# Redesigning a nanobody against a bacterial nucleotidyltransferase

The target was a bacterial nucleotidyltransferase: MERLRLRYTDAKRALDTLKEILEKPFSIVVRDATIQRFEYTFEALWKFLKEYLKEQEGIISNSPKTCFRDAFSAGLLSEEEAVKFLEMTDDRNMTAHTYNENVAQILYKRINEHSVFMERLMQNIEKKWKLQG

The starting nanobody, numbered sequentially along its chain, was: EVQLAESGGGLVEPGGSLRLSCAASGRTSSILLMGWGRQAPGKQRELVATINRAGYALYVDSVKGRFTISRDNAKNTVYLQMNSLKPEDTAVYYCNANYRLYDGGQEESWGQGTQVTVSS

Predicted starting complex, target first:
Amino acid sequence: MERLRLRYTDAKRALDTLKEILEKPFSIVVRDATIQRFEYTFEALWKFLKEYLKEQEGIISNSPKTCFRDAFSAGLLSEEEAVKFLEMTDDRNMTAHTYNENVAQILYKRINEHSVFMERLMQNIEKKWKLQG
Amino acid sequence: EVQLAESGGGLVEPGGSLRLSCAASGRTSSILLMGWGRQAPGKQRELVATINRAGYALYVDSVKGRFTISRDNAKNTVYLQMNSLKPEDTAVYYCNANYRLYDGGQEESWGQGTQVTVSS
């Protein structure tokens, strides 16, 4: 329980920083910071989801893609949302290549939509967690 | 010091398919990304698709769902399967690689290009 609360706090804070930078006008500095915030928000979110599934659903998931598929099975994501998170995982794996300006620009254009789905997942977990007590 | 040889261009009707290939040679162990760009007449060259050594790919929106990039690591070859081709896909397609230099910097290589024409 303590570990789950720490993961929740980290994910919530990370998502807040991502939502904050998404309000700023474009510049190369803002773009690069947005990609970095997406990167660490993605990591914090899937680790929170992993801990939630383990502690509250009894499900062991060992990778981001497995976590998102299991979240679908647990009713935390719709089928459409699960597909979006699998795509998001691929985008996360490409963040290492932002030295390529085209890669950076493609990733940047997608991050606002990613943040919307991240927030929905957080809200879905919060709702289900509150109902369980 | 990375050389790229592409093939597979041609003339095809709308709705048709082509498969492009690109073989890399030279310092292939230093390659970080391989991919494809295209340049239509009167336009700037644009990225089409790129794939890293782990097999993760990115596509521009205009080709997502129609084009598939893949790689054969043993042959240092990347492929672009182009399905449901449209006249607006007409362009010279260039193979591209990003690779690591000895000093830790990065460099980009482009192939000679192969013409793809989608026309009835």
């Amino acid at each position: 329980m303590e570990r789950l609360r720490l993961r929740y706090t980290d994910a919530k804070r990370a998502l807040d920083t991502l939502k904050e930078i998404l309000e700023k006008p474009f510049s190369i500095v803002v773009r690069d910071a947005t990609i970095q915030r997406f990167e660490y928000t993605f990591e914090a979110l899937w680790k929170f989801l992993k801990e939630y599934l383990k502690e509250q659903e009894g499900i062991i998931s060992n990778s981001p893609k497995t976590c998102f598929r299991d979240a679908f099975s647990a009713g935390l994501l719709s089928e459409e949302e699960a597909v979006k998170f699998l795509e998001m995982t691929d985008d996360r794996n490409m963040t290492a290549h932002t030295y390529n300006e085209n890669v950076a620009q493609i990733l940047y254009k997608r991050i606002n939509e990613h943040s919307v789905f991240m927030e929905r997942l957080m809200q879905n977990i919060e709702k289900k967690w509150k109902l369980q007590g | 010091e990375v050389q790229l040889a592409e093939s597979g261009g041609g003339l095809v009707e709308p709705g048709g398919s082509l498969r492009l290939s690109c073989a890399a040679s030279g310092r292939t162990s230093s390659i970080l990304l391989m991919g494809w760009g295209r340049q239509a007449p009167g336009k700037q060259r644009e990225l089409v698709a790129t794939i890293n050594r782990a097999g993760y790919a990115l596509y521009v929106d205009s080709v997502k769902g129609r084009f598939t990039i893949s790689r054969d690591n043993a042959k240092n070859t990347v492929y672009l399967q182009m399905n449901s081709l449209k006249p607006e896909d007409t362009a010279v397609y260039y193979c591209n690689a990003n690779y690591r230099l000895y000093d830790g910097g990065q460099e980009e290589s482009w192939g000679q290009g192969t013409q793809v024409t989608v026309s009835s």

All structures and binding effects here came from computation, not measurement.

## CDR1, CDR2 and the surface around target His97

The first variant was L33V/Y59P. In the nanobody, Leu33 of CDR1 rested against target His97 and Tyr99, while Tyr59 of CDR2 made a backbone hydrogen bond to target Arg110. In the predictions, the pair appeared to compromise binding severely. No reliable bound structure emerged, so the new contacts were unknown. Valine shortens the side chain and proline constrains the backbone, and either could have been responsible.

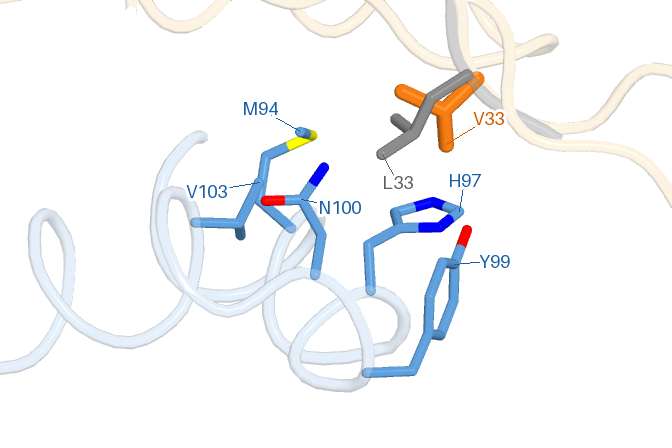
L33V laid onto the starting pose near target His97 and Tyr99, with the old side chain gray, the new one orange and target residues blue. Here and below, any dashes link polar atoms that lie close in one sampled model; the discussion ignores those that don't recur across predictions.

The starting design remained the parent for L33S/N52I. This again replaced the leucine beside target His97, along with binder Asn52, which touched target Met94 and hydrogen-bonded to His97. The variant led to a large loss of predicted affinity and could not be placed with confidence. Serine offers little packing surface and isoleucine's side chain cannot hydrogen-bond, so both mutations may have weakened the hold on the histidine.

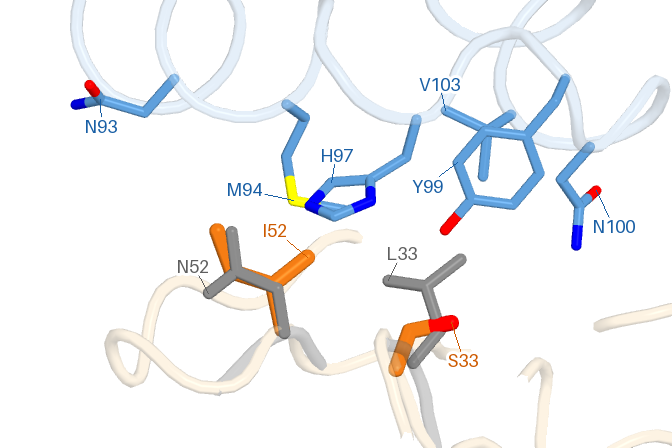
L33S/N52I laid onto the parent's pose, with target Met94, His97 and Tyr99.

L32I/Y56W changed binder Leu32, which lay against target Tyr99, and binder Tyr56, which lay against target Asp90 and Asn93. Edited this way, the nanobody was expected to bind much less strongly. Its position on the target was uncertain. Tryptophan might have crowded the target helix, or isoleucine, which branches next to the backbone, might have distorted CDR1.

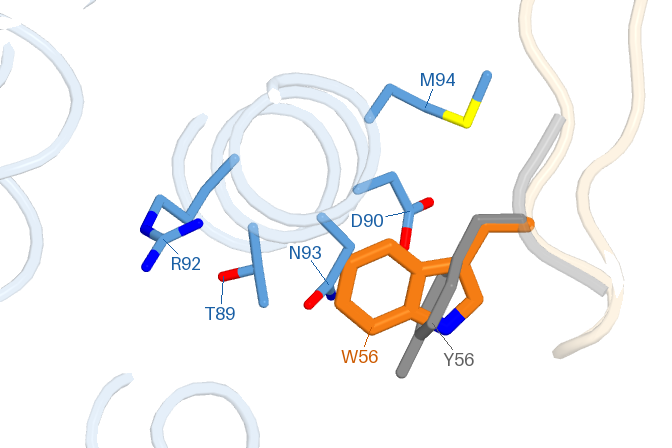
Y56W superimposed on the parent's pose beside target Asp90 and Asn93.

Y56F/E108L removed the hydroxyl from that same tyrosine and replaced Glu108 in CDR3, which only grazed target Asn100. Predicted affinity afterward stood far below the parent's, and no dependable complex was found. Both mutations removed polar groups near polar target residues, a plausible cost that could not be assigned to either alone.

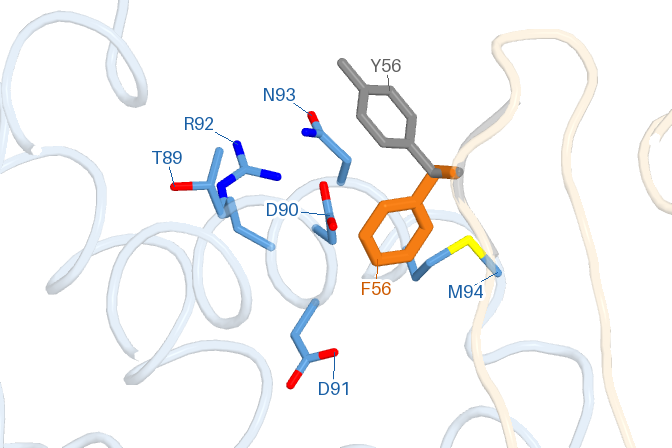
Y56F laid onto the parent's pose, with target Asp90, Arg92 and Asn93.

Next came L33V alone, trimming the binder leucine that met target His97 and Tyr99. This variant was a much weaker predicted binder than its parent, with no clear docking position. The valine was therefore enough to cause a large loss without Y59P. Being hydrophobic was apparently insufficient here, and leucine's reach or shape probably mattered.

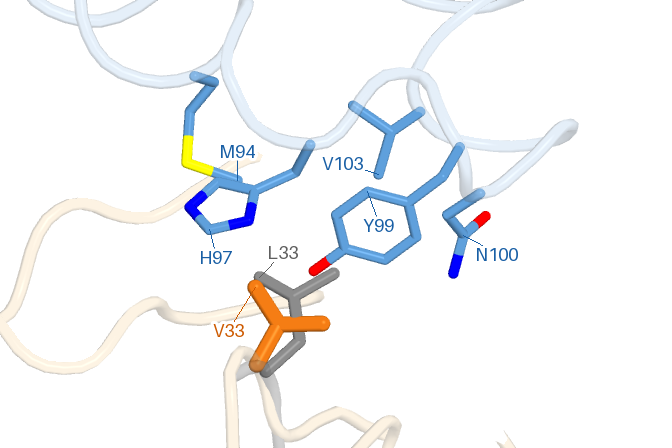
L33V alone, superimposed on the parent's pose near target His97 and Tyr99.

L32W put a large aromatic side chain in place of the neighboring binder leucine, which touched target Tyr99. Grafting it onto the parent loosened the modelled grip, though less drastically than the earlier variants had. The pose was too uncertain to show new contacts. Aromatic rings can stack well together, but this site may have lacked room for tryptophan.

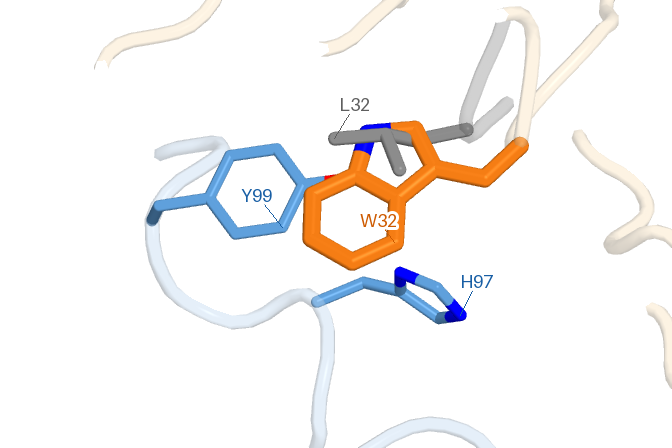
L32W with target His97 and Tyr99.

L33Q/Y59D put an amide at the binder position facing target His97 and Tyr99, and an acid at the one whose backbone bonded to target Arg110. According to the calculations, the combination appeared to damage binding badly. With no trustworthy pose, there was no evidence that the aspartate reached the arginine. Losing leucine's nonpolar packing was a plausible cause, although Y59D could also have contributed.

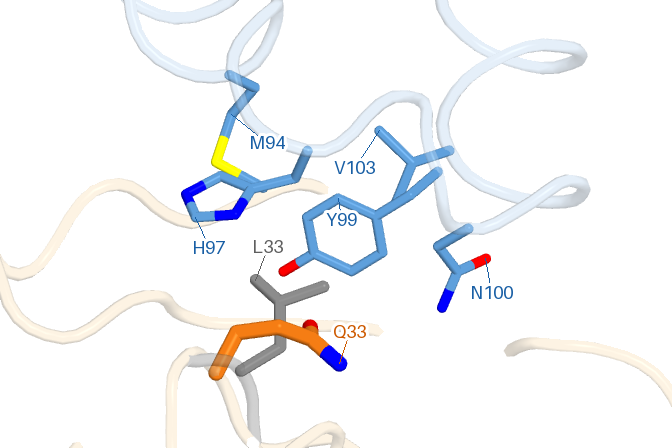
L33Q laid onto the parent's pose among target Met94, His97 and Tyr99.

## CDR3 and the loop carrying target Tyr99

Q106Y replaced a CDR3 glutamine that leaned on target Tyr99. The result was a gain in predicted affinity, and this variant became the parent. Binder Tyr106 met the same target residue, so the likely benefit was a better version of an existing contact. A tyrosine ring offers another ring a broader, more rigid surface than glutamine does.

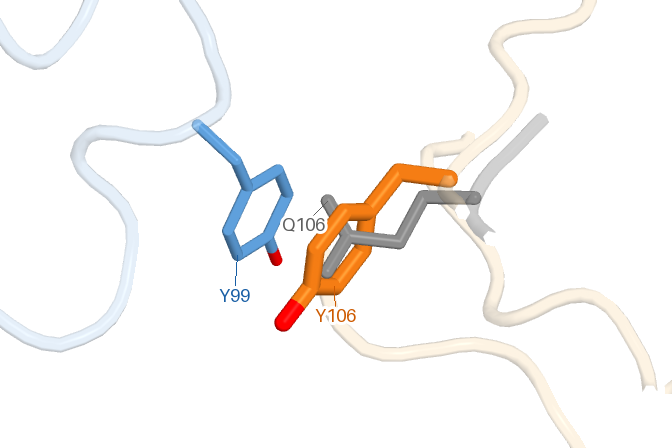
Q106Y beside target Tyr99.

In the new parent, binder Leu33 touched target His97, while binder Asn98 sat against target Tyr99 and hydrogen-bonded to Asn100. With both changed by L33Q/N98S, the nanobody was predicted to bind far less strongly. No convincing bound arrangement was found. Serine may have been too short to preserve the asparagine's contacts, but the variant also gave up Leu33, which might have explained the loss by itself.

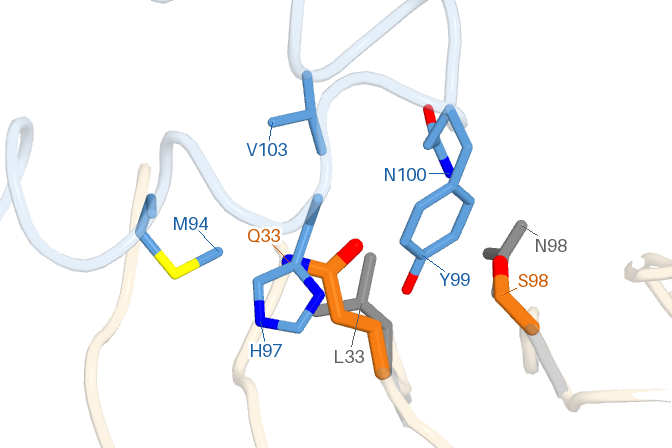
L33Q/N98S superimposed on the parent's pose, with target His97, Tyr99 and Asn100.

## CDR2, CDR3 and the margins of the interface

A54D/E107S changed binder Ala54 in CDR2 and Glu107 in CDR3, neither of which kept a consistent contact with the target. Computed affinity rose above the parent's, and both mutations were carried forward alongside Q106Y. The new residues made no lasting target contacts either, so direct interactions did not explain the gain. Moving a negative charge between loops might have altered their shapes or their longer-range electrostatics.

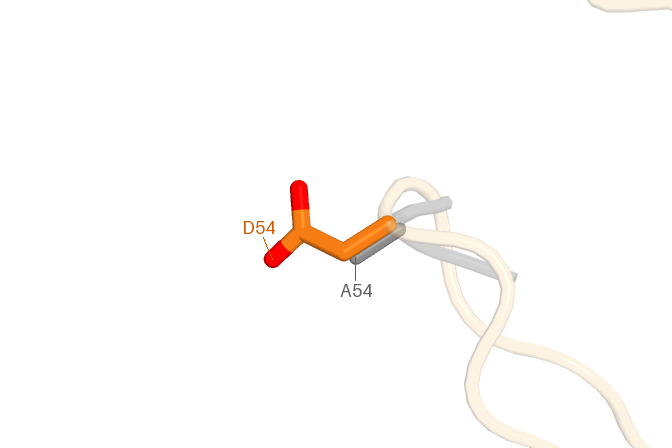
A54D, with no target residue close enough to be drawn.

L58P/Y59L altered adjacent CDR2 residues. Binder Leu58 nestled among target Met94, Val103, Ile106 and Leu107, and the backbone of Tyr59 held target Arg110. Relative to its parent, the variant was a far weaker binder in the model, and its placement was unreliable. Proline was the likelier culprit, since it would withdraw leucine from a hydrophobic patch and could distort the backbone, but it was never tested alone.

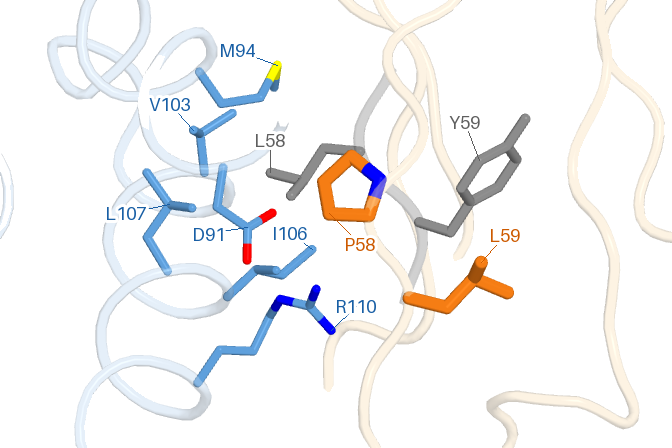
L58P/Y59L with target Met94, Val103, Ile106, Leu107 and Arg110.

Y59F/N98R removed the hydroxyl from binder Tyr59, the backbone partner of target Arg110, and replaced binder Asn98, which touched target Tyr99. Adding the pair to the parent greatly loosened its predicted grip and left no well-defined complex. Phenylalanine should still have allowed a backbone hydrogen bond, so suspicion fell on the long, charged arginine, which may have fitted poorly against the target loop.

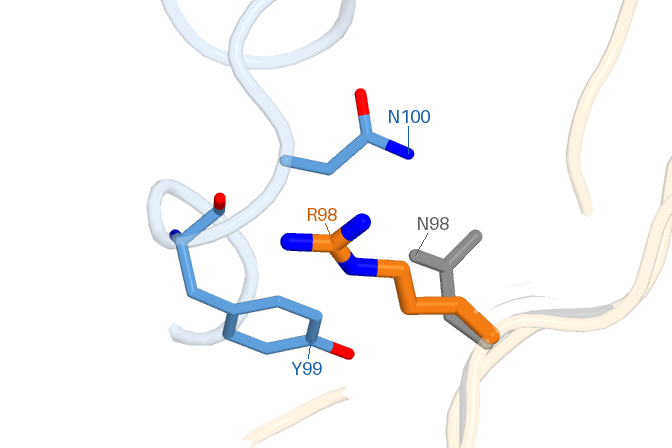
N98R laid onto the parent's pose near target Tyr99 and Asn100.

Y99R/Y106Q changed the nanobody's own Tyr99, which had no stable target contact, and restored glutamine at binder position 106, opposite the target's Tyr99. In the predictions, this appeared to impair binding sharply. Arg99 found no steady partner, and Gln106 still touched the target tyrosine. Elsewhere, binder Leu47 lost contact with target Ile106, and binder Asn98 with target Tyr99. Undoing Q106Y probably contributed, and the arginine may also have shifted how the nanobody sat.

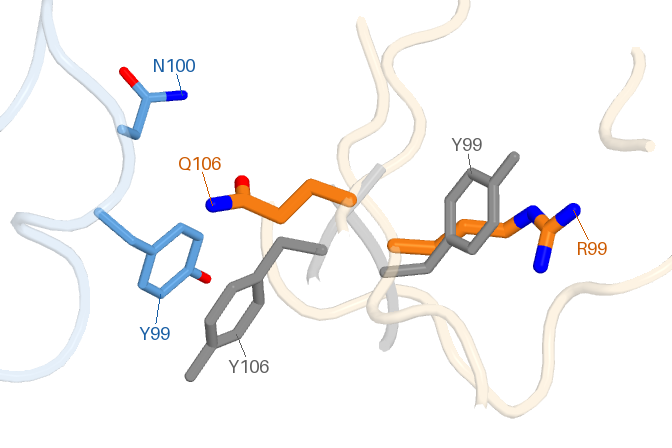
Binder mutations Y99R/Y106Q with target Tyr99 and Asn100.

A57L enlarged a CDR2 alanine that only brushed target Asp90 and Met94. The variant came out at roughly equal predicted affinity, and the parent was kept. Leu57 touched the same residues just as lightly, suggesting that the extra bulk was tolerated but found little to pack against.

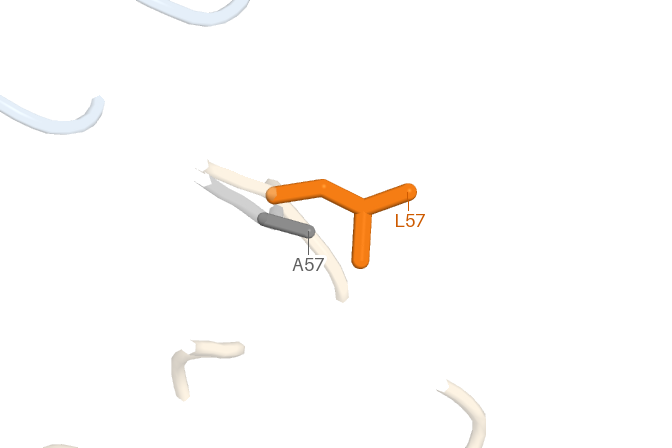
A57L, with no target residue near enough to appear.

R100Q removed a positive charge from CDR3 at binder Arg100, which had no regular partner on the target. With this mutation, the nanobody was expected to bind about as strongly as before, so the parent again stayed. Gln100 did not engage the target consistently either, which fitted a position contributing little to the interface.

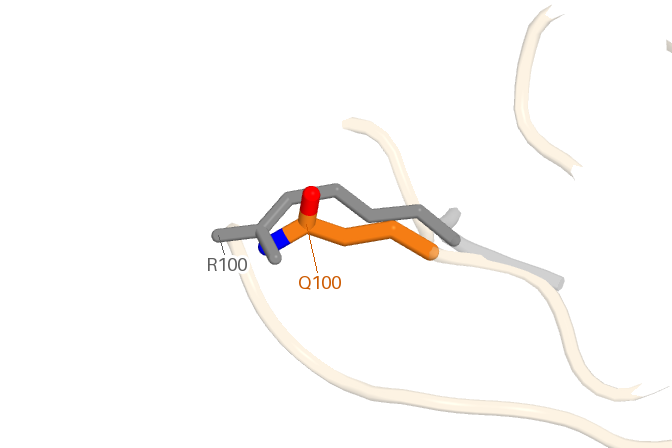
R100Q, with no target residue within drawing distance.

A57L/Y59L placed leucines at the binder position that skimmed target Asp90 and Met94 and at the one whose backbone bonded to target Arg110. Predicted affinity stood above the parent's, and both mutations were kept. Leu57 still made only glancing contact and Leu59 retained the backbone bond, so their contacts offered no clear explanation. Because A57L alone had been about neutral, Y59L seemed to make the difference, though it may have needed Leu57 nearby. The result also strengthened the case against proline in L58P/Y59L.

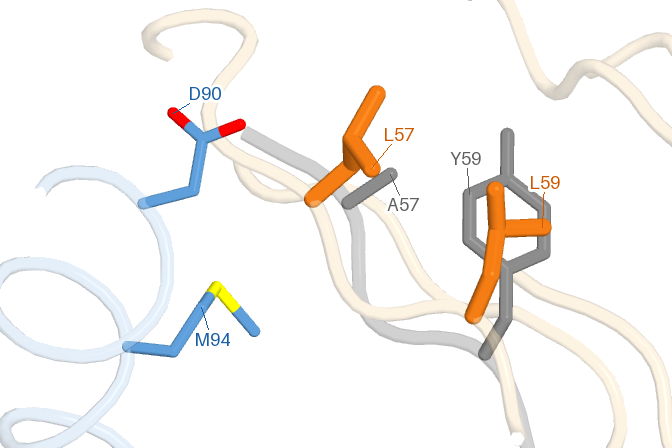
A57L/Y59L with target Asp90 and Met94.

## The whole interface

The best design overall carried A54D/A57L/Y59L/Q106Y/E107S. It was predicted to bind far better than the starting nanobody, although confidence in its modelled interface was only moderate.

Its sequence was: EVQLAESGGGLVEPGGSLRLSCAASGRTSSILLMGWGRQAPGKQRELVATINRDGYLLLVDSVKGRFTISRDNAKNTVYLQMNSLKPEDTAVYYCNANYRLYDGGYSESWGQGTQVTVSS

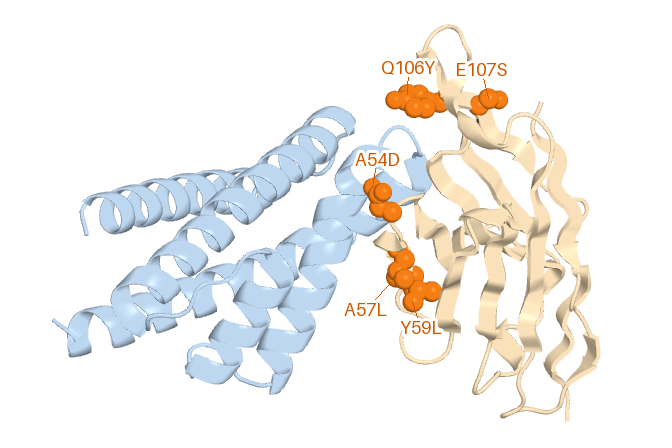
The final complex, with the target pale blue, the binder pale orange and side chains that differ from the start shown as orange spheres.

Around target His97, Tyr99 and Asn100, the predictions favored closely fitting side chains. Binder Leu32 and Leu33 supplied nonpolar packing, while the small amides of Asn52 and Asn98 hydrogen-bonded to target His97 and Asn100, respectively. Single mutations gave the clearest guidance: leucine over tryptophan at binder position 32, leucine over valine at 33, and tyrosine over glutamine at 106.

Along the target's helices, the favored design kept Tyr56 against target Asp90 and Asn93, and Leu58 against target Met94, Val103 and Ile106. Framework residues Leu47 and Val60 also covered target Ile106. Binder Asp61 and Lys64 formed salt bridges with target Arg110 and Glu87, respectively, although Lys64 also lay near the like charge of Arg110. None of these framework positions was varied. Binder position 59 bonded through its backbone and did not require an aromatic ring.

The predictions thus favored preserving the contacting leucines and asparagines, offering target Tyr99 an aromatic partner, and exploring positions whose side chains made little direct contact. They argued against replacing Leu33 and, on the weaker evidence of paired mutations, against proline at binder position 58 or 59, arginine at 98 or 99, and other aromatics in place of Tyr56.